# Mutating a minibinder against a Tetranychus urticae peptidase domain

Our target was the Peptidase M12A domain-containing protein from Tetranychus urticae.

Target sequence: MAPGSLWKDKTIPYEIDPALASHRATILAAMNEISGTTCIKFVPRNGQTRYLNIKSSQSCNVVVGSIPGGTPLNLSNMCVCKGIIMHGLYHAAGAARPGDTGPYHEDGFPCVRLTYDINNAQLCTKNVLNQAEINNLKKIYKC

Starting binder sequence: MKEEIKKAYEAAVEELKEVAKRVGLSEEDLERALKKLKDLYEKIIKEYEEGKGNFPLFVIQVEN

Computed backbone of the complex, before any changes:
């Protein structure tokens, strides 16, 4: 079983779109909540072909786990707050959310599962991962 | 807000098409995924109209 997929060596290389420069501190703070509570590390990309590509966008969306050519975390001005970025990073690290799922093939891969999180003001003000989220990441990465 | 949700849906459609290229999703599987994304968009709009929802974070997972 080849997921899309956990990050090699528990390390997520990243790039941050220059257009998001004013939000860099918030993005780094969200990363630090994950790296400070789990064994996951974030490092600036230096040529890796699998990396987290944090981009300015008209949408807020994220791909779960590592994919070829870069995993997008797309941020509009509606979601450049620490809580939502942290939740996006939680997914980018490989954590799937139970709930509504998109098209799925029992026999097919790659298959794509689609869902959404309800974005609200309370999520935006979240400063830390909750214990269940921390425990799930630790379980996935065998911290 | 409904217009912003529509813009977010349209951008998610384009991202899904790009992801499909990168992971080699067949045209048939991409069509199924796009239909599901449309169904999710319609659900989000209904929830927003009922006062139960807010701006979405779309999550795309590739299964193997």
């Amino acid at each position: 079983m080849a997921p899309g997929s956990l990050w090699k060596d528990k390390t997520i290389p990243y790039e941050i779109d220059p257009a998001l420069a004013s939000h860099r501190a918030t993005i780094l703070a969200a990363m630090n909540e994950i790296s400070g509570t789990t064994c996951i590390k974030f490092v600036p990309r230096n040529g890796q072909t699998r990396y987290l590509n944090i981009k300015s966008s008209q949408s807020c969306n994220v791909v779960v786990g590592s994919i070829p050519g870069g995993t997008p975390l797309n941020l509009s001005n509606m979601c450049v707050c620490k809580g939502i970025i942290m939740h996006g990073l939680y997914h980018a690290a490989g954590a799937a959310r139970p709930g509504d799922t998109g098209p799925y093939h029992e026999d097919g891969f790659p298959c794509v599962r689609l869902t959404y999180d309800i974005n609200n003001a309370q999520l935006c003000t979240k400063n830390v991962l909750n214990q269940a989220e921390i425990n799930n990441l630790k379980k996935i990465y065998k911290c | 807000m409904k217009e912003e949700i529509k813009k977010a849906y349209e951008a998610a459609v384009e991202e899904l098409k790009e992801v499909a290229k990168r992971v080699g999703l067949s045209e048939e599987d991409l069509e199924r995924a796009l239909k599901k994304l449309k169904d999710l968009y319609e659900k989000i709009i209904k929830e927003y109209e009922e006062g139960k929802g807010n701006f979405p974070l779309f999550v795309i997972q590739v299964e193997n």

Every structure and outcome here was computed, not measured.

## 1. P56Y and F58D

For our first mutant, P56Y with F58D, the computed result was weaker binding. In the binder's strand, F58 had rested on target N61 and made backbone hydrogen bonds to C60 and V62. D58 lost those bonds and the binder shifted, although Y56 kept target Y116 and reached N120. Disrupted strand pairing was a plausible cause, but neither mutation was tested alone.

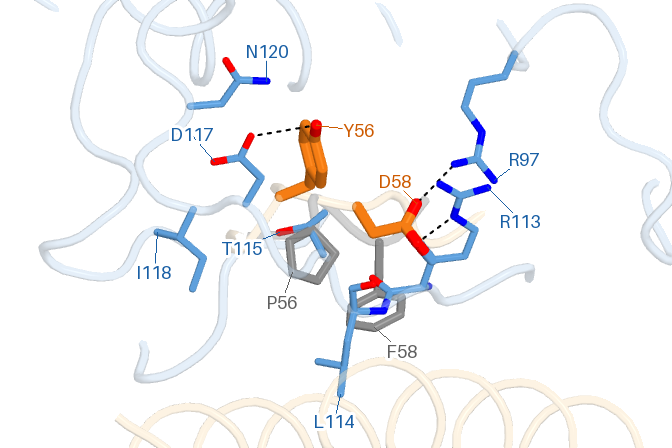
F58D and P56Y, with old side chains gray, new ones orange and target residues, including L114, T115 and N120, blue. Here and below, any dashes link polar atoms that lie close in one sampled model; the text counts only contacts that most of the models share.

## 2. L37F, I44L, F58D and Q61V

Introducing L37F, I44L, F58D and Q61V greatly decreased predicted affinity. In the parent sequence, L37 had grazed target L114, I44 had leaned on target Y116, and F58 and Q61 had paired with the target's backbone. The mutant could not be placed reliably, so we had no new contacts to interpret.

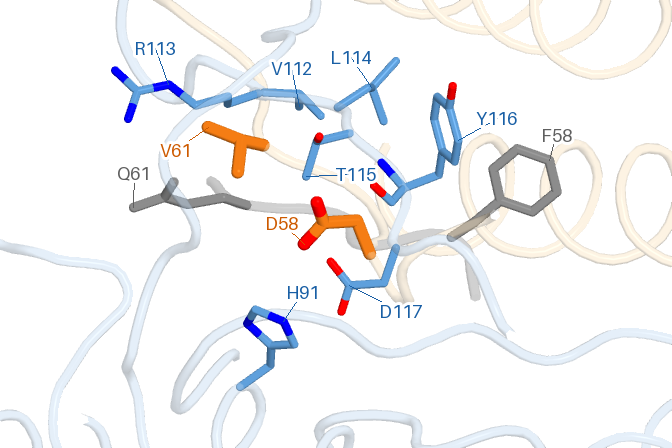
F58D and Q61V, overlaid on the parent's pose, near target H91, R113 and L114.

## 3. R22K and F58Y

When the binder took on R22K and F58Y, its predicted engagement was enhanced. In the first helix, K22 preserved arginine's hydrogen bonds to the backbone of target G69 and G70, and settled against I67 and G69. Binder Y58 kept the strand pairing and added a hydrogen bond to target N61, as tyrosine's hydroxyl allows. Either could have helped, and both entered the parent sequence.

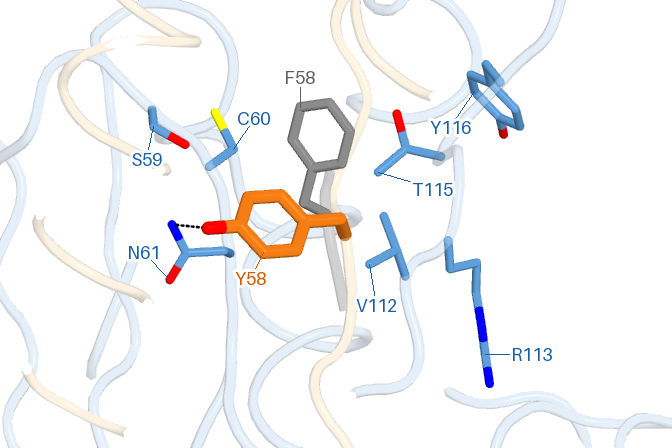
F58Y near target C60, N61 and Y116.

## 4. V59I

For the V59I mutant, predicted binding strength persisted at about the same level. Valine in the binder's strand had sat against target V62 and H91; isoleucine touched both and also reached D117. The site apparently accommodated an extra carbon without rewarding it, and the parent sequence stood.

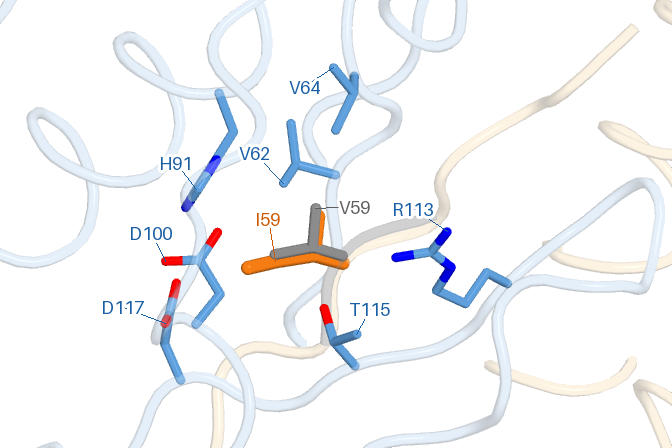
V59I near target V62, H91 and D117.

## 5. A33F

When the binder carried A33F, its predicted affinity fell. Alanine in the second helix had only brushed target F109, whereas phenylalanine lay against C111 and V112. Binder Q61 lost target A96, but the contacts offered no clear explanation. Notice that added packing did not guarantee a gain.

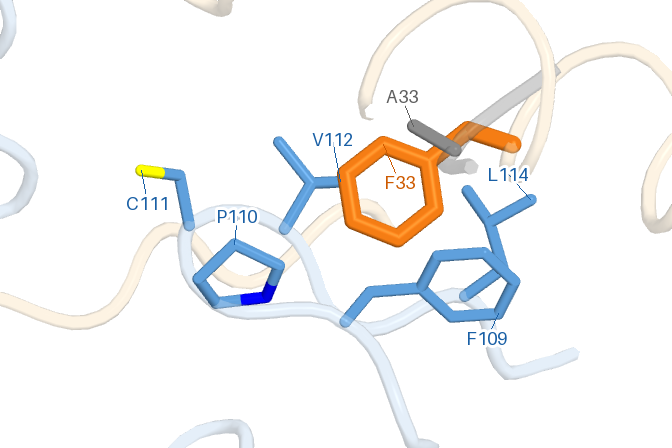
A33F near target F109, C111 and V112.

## 6. K22I

Bearing K22I, the binder was predicted to bind less strongly. Lysine had touched target I67 and hydrogen-bonded to the backbone of G69 and G70; isoleucine met only P68. That target loop seemed to prefer a long side chain able to donate hydrogen bonds, which a hydrocarbon cannot do.

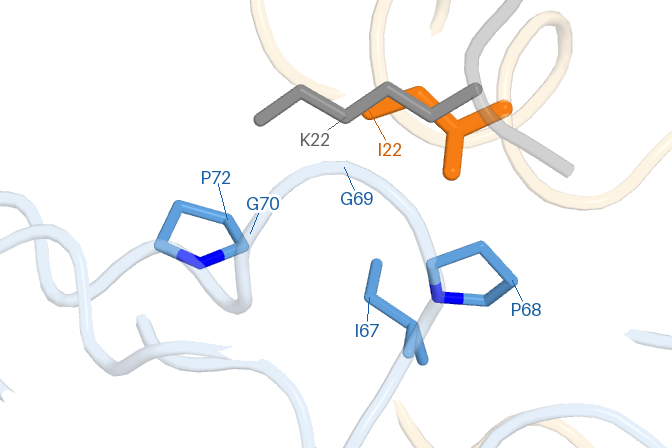
K22I beside target I67, P68, G69 and G70.

## 7. F55I and V59D

The computed result for F55I with V59D was weaker binding. In the binder's loop, F55 had rested on target M78, while I55 merely skimmed D117. D59 gave up valine's contacts with target V62 and H91, and the binder moved, losing a backbone bond to target C60. Placing a charge where a nonpolar group had fitted may have contributed.

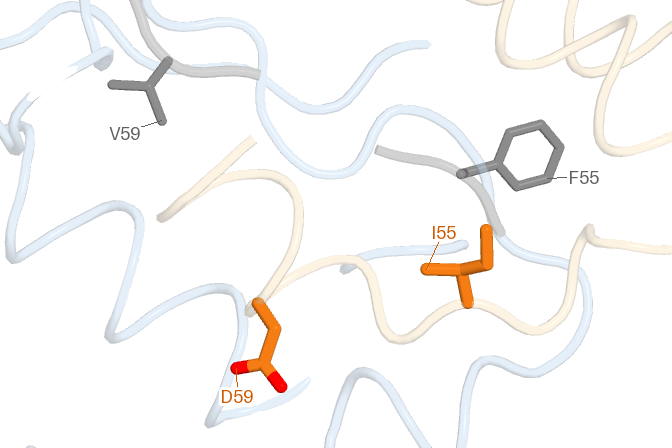
V59D and F55I, with the old binder overlaid on the new pose and no target residue close enough to draw.

## 8. A8L and K36L

Introducing A8L and K36L, one in each helix, sharply decreased predicted affinity. Yet binder position 8 still touched target S59, and position 36 still touched target F109. One mutation added bulk and the other removed a charge, but the contacts left this large drop unexplained.

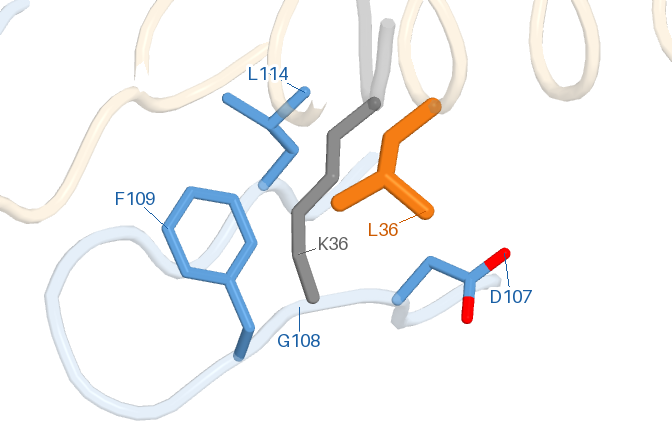
K36L near target D107, F109 and L114.

## 9. L25V and K36R

When the binder took on L25V and K36R, its predicted engagement was roughly preserved. Loop residue 25, previously without a steady partner, now met target C111 and V112. Binder residue 36 left target F109 and only grazed V112, R113 and L114. Gain and loss may have cancelled, and neither mutation was kept.

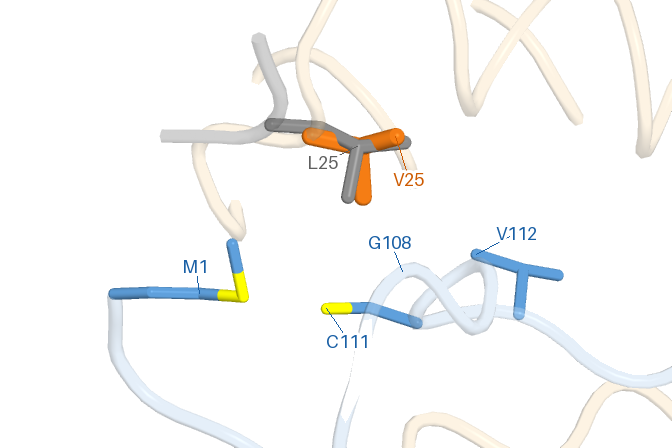
L25V near target C111 and V112.

## 10. E15V, L57F, V59I and Q61E

For the mutant combining E15V, L57F, V59I and Q61E, predicted binding strength grew. In the strand, F57 retained leucine's contacts with target C60, N61 and I84 and extended to V62 and G88, perhaps filling that space better. E61 formed a salt bridge with the target's positively charged R113, while I59 kept valine's partners. In the first helix, V15 surrendered glutamate's hydrogen bonds to target S57 and N61. We could not credit any one mutation, and all four joined the parent sequence.

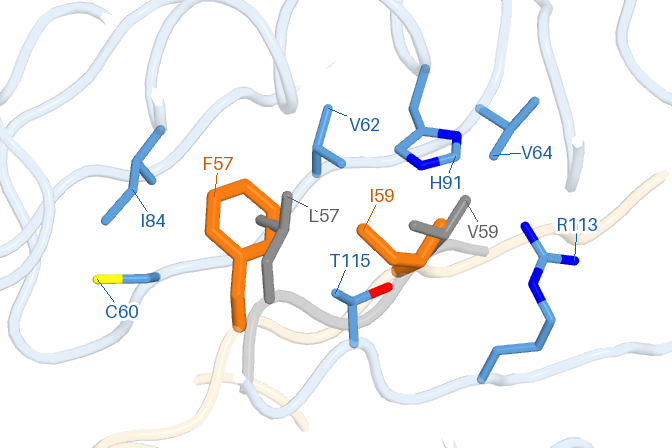
L57F and V59I near target C60, V62, I84 and H91.

## 11. A8R and F57Y

When the binder carried A8R and F57Y, its predicted affinity fell steeply. R8 lost alanine's backbone hydrogen bond and close fit to target S59. Y57 kept target C60 and I84 but traded N61, V62 and G88 for C79 and N120. A hydroxyl may have suited that largely nonpolar site poorly, or arginine may have been too bulky.

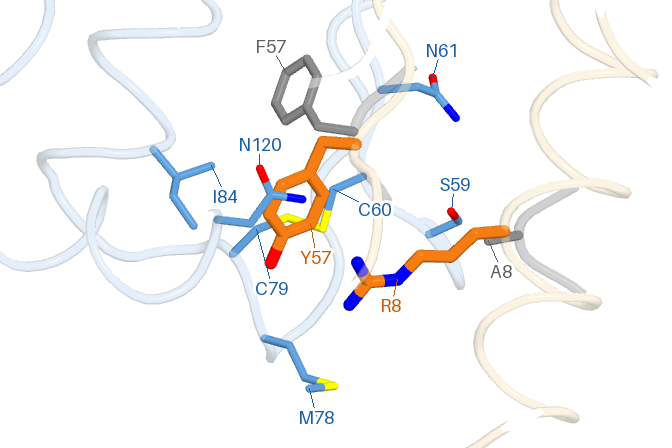
F57Y and A8R near target S59, C79, I84 and N120.

## 12. L25F, D29M, L40R and F57S

Bearing L25F, D29M, L40R and F57S, the binder was predicted to bind far less strongly. F25 stayed on target P110 and M29 met target F109, but R40 lost leucine's hold on target P103 and L114. Little S57 kept none of phenylalanine's contacts, and the binder shifted. Removing two hydrophobic anchors was a likely explanation.

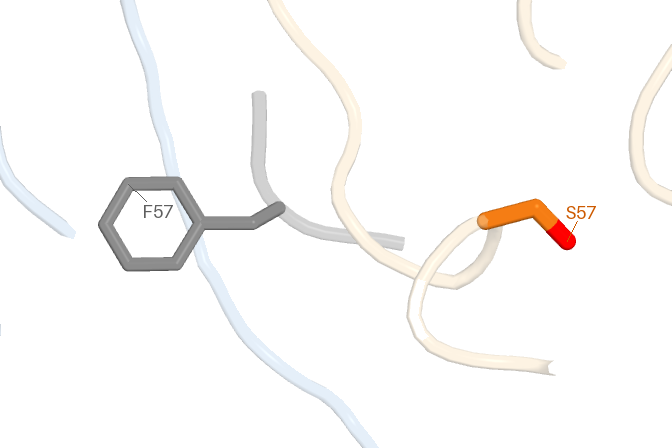
F57S, with the old binder overlaid on the new pose and no target residue near enough to show.

## 13. K22M, D29R, R32K and I59V

For K22M, D29R, R32K and I59V together, computed binding was weaker. M22 touched target I67 but lost the hydrogen bonds to G69 and G70. R29 gained bonds to the backbone of target F109 and P110, K32 had no steady partner, and V59 stayed on target V62 and H91. The loss at binder position 22 echoed K22I, though it was not isolated here.

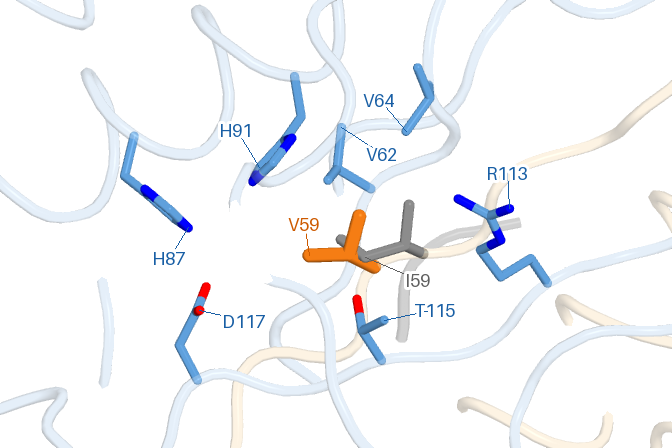
I59V near target V62, H91 and T115.

## 14. R32V

Introducing R32V left predicted affinity essentially unchanged. Arginine in the second helix had scarcely reached target F109, and valine made no lasting contact. This position seemed to contribute little, and the parent sequence kept R32.

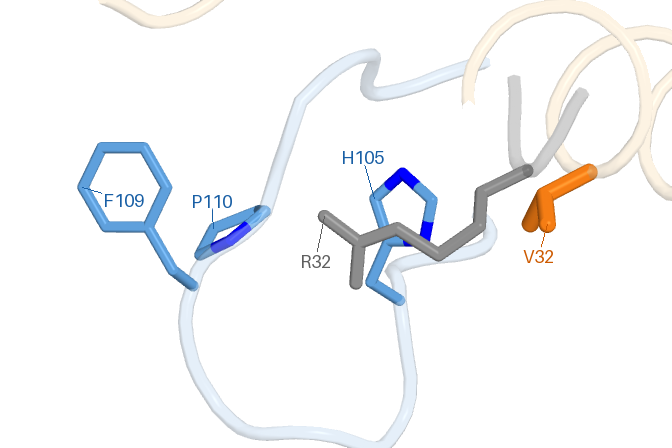
R32V with target H105, F109 and P110.

## 15. I59D

When the binder took on I59D, its predicted engagement was severely impaired. Aspartate kept target H91, hydrogen-bonded to H87 and T115, and even formed a salt bridge with R97. But it lost isoleucine's packing on target V62 and sat near the negatively charged D117. Repulsion and the cost of stripping water from a carboxylate probably outweighed the new bonds.

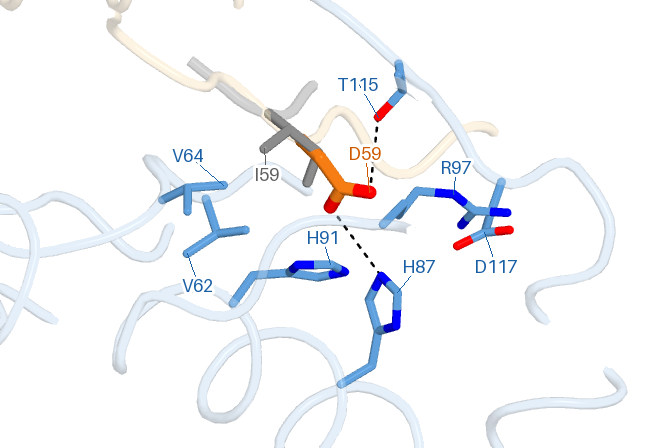
I59D among target H87, H91, R97 and D117.

## 16. L40Y and P56F

For the mutant with L40Y and P56F, predicted binding strength shrank greatly. L40 had touched target P103 and L114; tyrosine hydrogen-bonded to the L114 backbone and spread over L114, T115 and Y116. F56 pressed on target Y116, which proline had only brushed. Elsewhere, binder I59 lost target V62, and binder K22 lost its bond to target G69. The larger rings may have disturbed the wider fit.

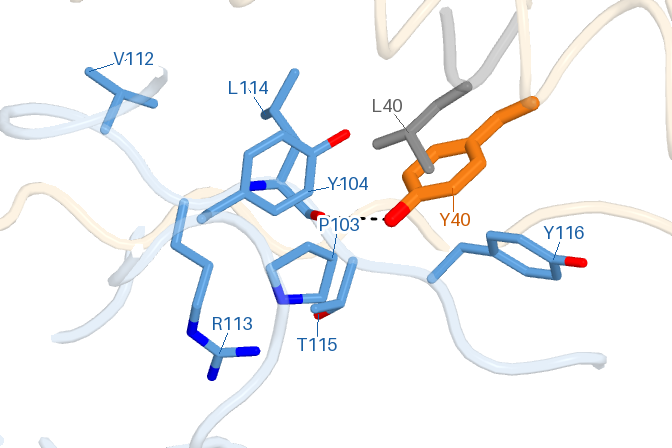
L40Y near target P103, L114, T115 and Y116.

## 17. A12M

When the binder carried A12M, its predicted affinity rose. Alanine in the first helix had hardly reached target S59 and N61, whereas methionine lay against N61. Binder V15, K22 and K36 gained packing on target N61, I67 and L114 respectively, although binder A8 lost its hydrogen bond to target S59. The long, flexible side chain probably filled a gap, and A12M was kept.

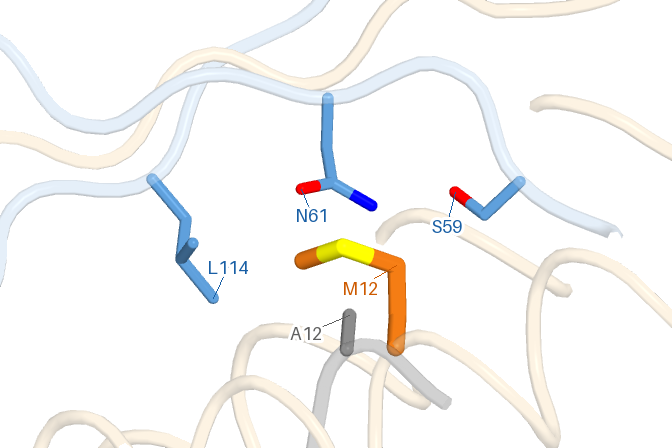
A12M near target S59, N61 and L114.

## What this target wanted from a binder

The best design carried A12M, E15V, R22K, L57F, F58Y, V59I and Q61E. It was predicted to bind far better than the start, with a confidently modelled interface.

Final sequence: MKEEIKKAYEAMVEVLKEVAKKVGLSEEDLERALKKLKDLYEKIIKEYEEGKGNFPFYIIEVEN

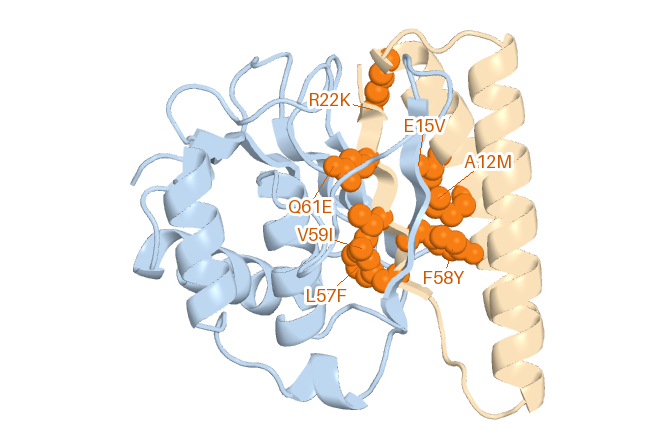
The final complex, with the target pale blue, the binder pale orange and side chains differing from the start as orange spheres.

So what did the predictions favor? At the center, binder residues 57 to 61 formed a strand that paired with target C60 to V64 on one side and R113 to D117 on the other. The favored strand had phenylalanine at 57 against target I84 and G88, tyrosine at 58 beside target N61, valine or isoleucine at 59 against target H91, and glutamate at 61 opposite target R113. The choices at 57, 58 and 61 were supported only in combination with other mutations.

Around that strand, the predictions favored methionine at binder position 12 and a hydrogen-bond donor such as lysine at 22. The best design also retained a small A8, with L40 on target L114 and F55 on target M78.

The clearest things to avoid in the binder were aspartate at 59, isoleucine at 22 and phenylalanine at 33, each tested alone. With less certainty, the predictions also disfavored aspartate at 58, serine or tyrosine at 57, aromatic rings at 56, larger residues at 8, and arginine or tyrosine at 40.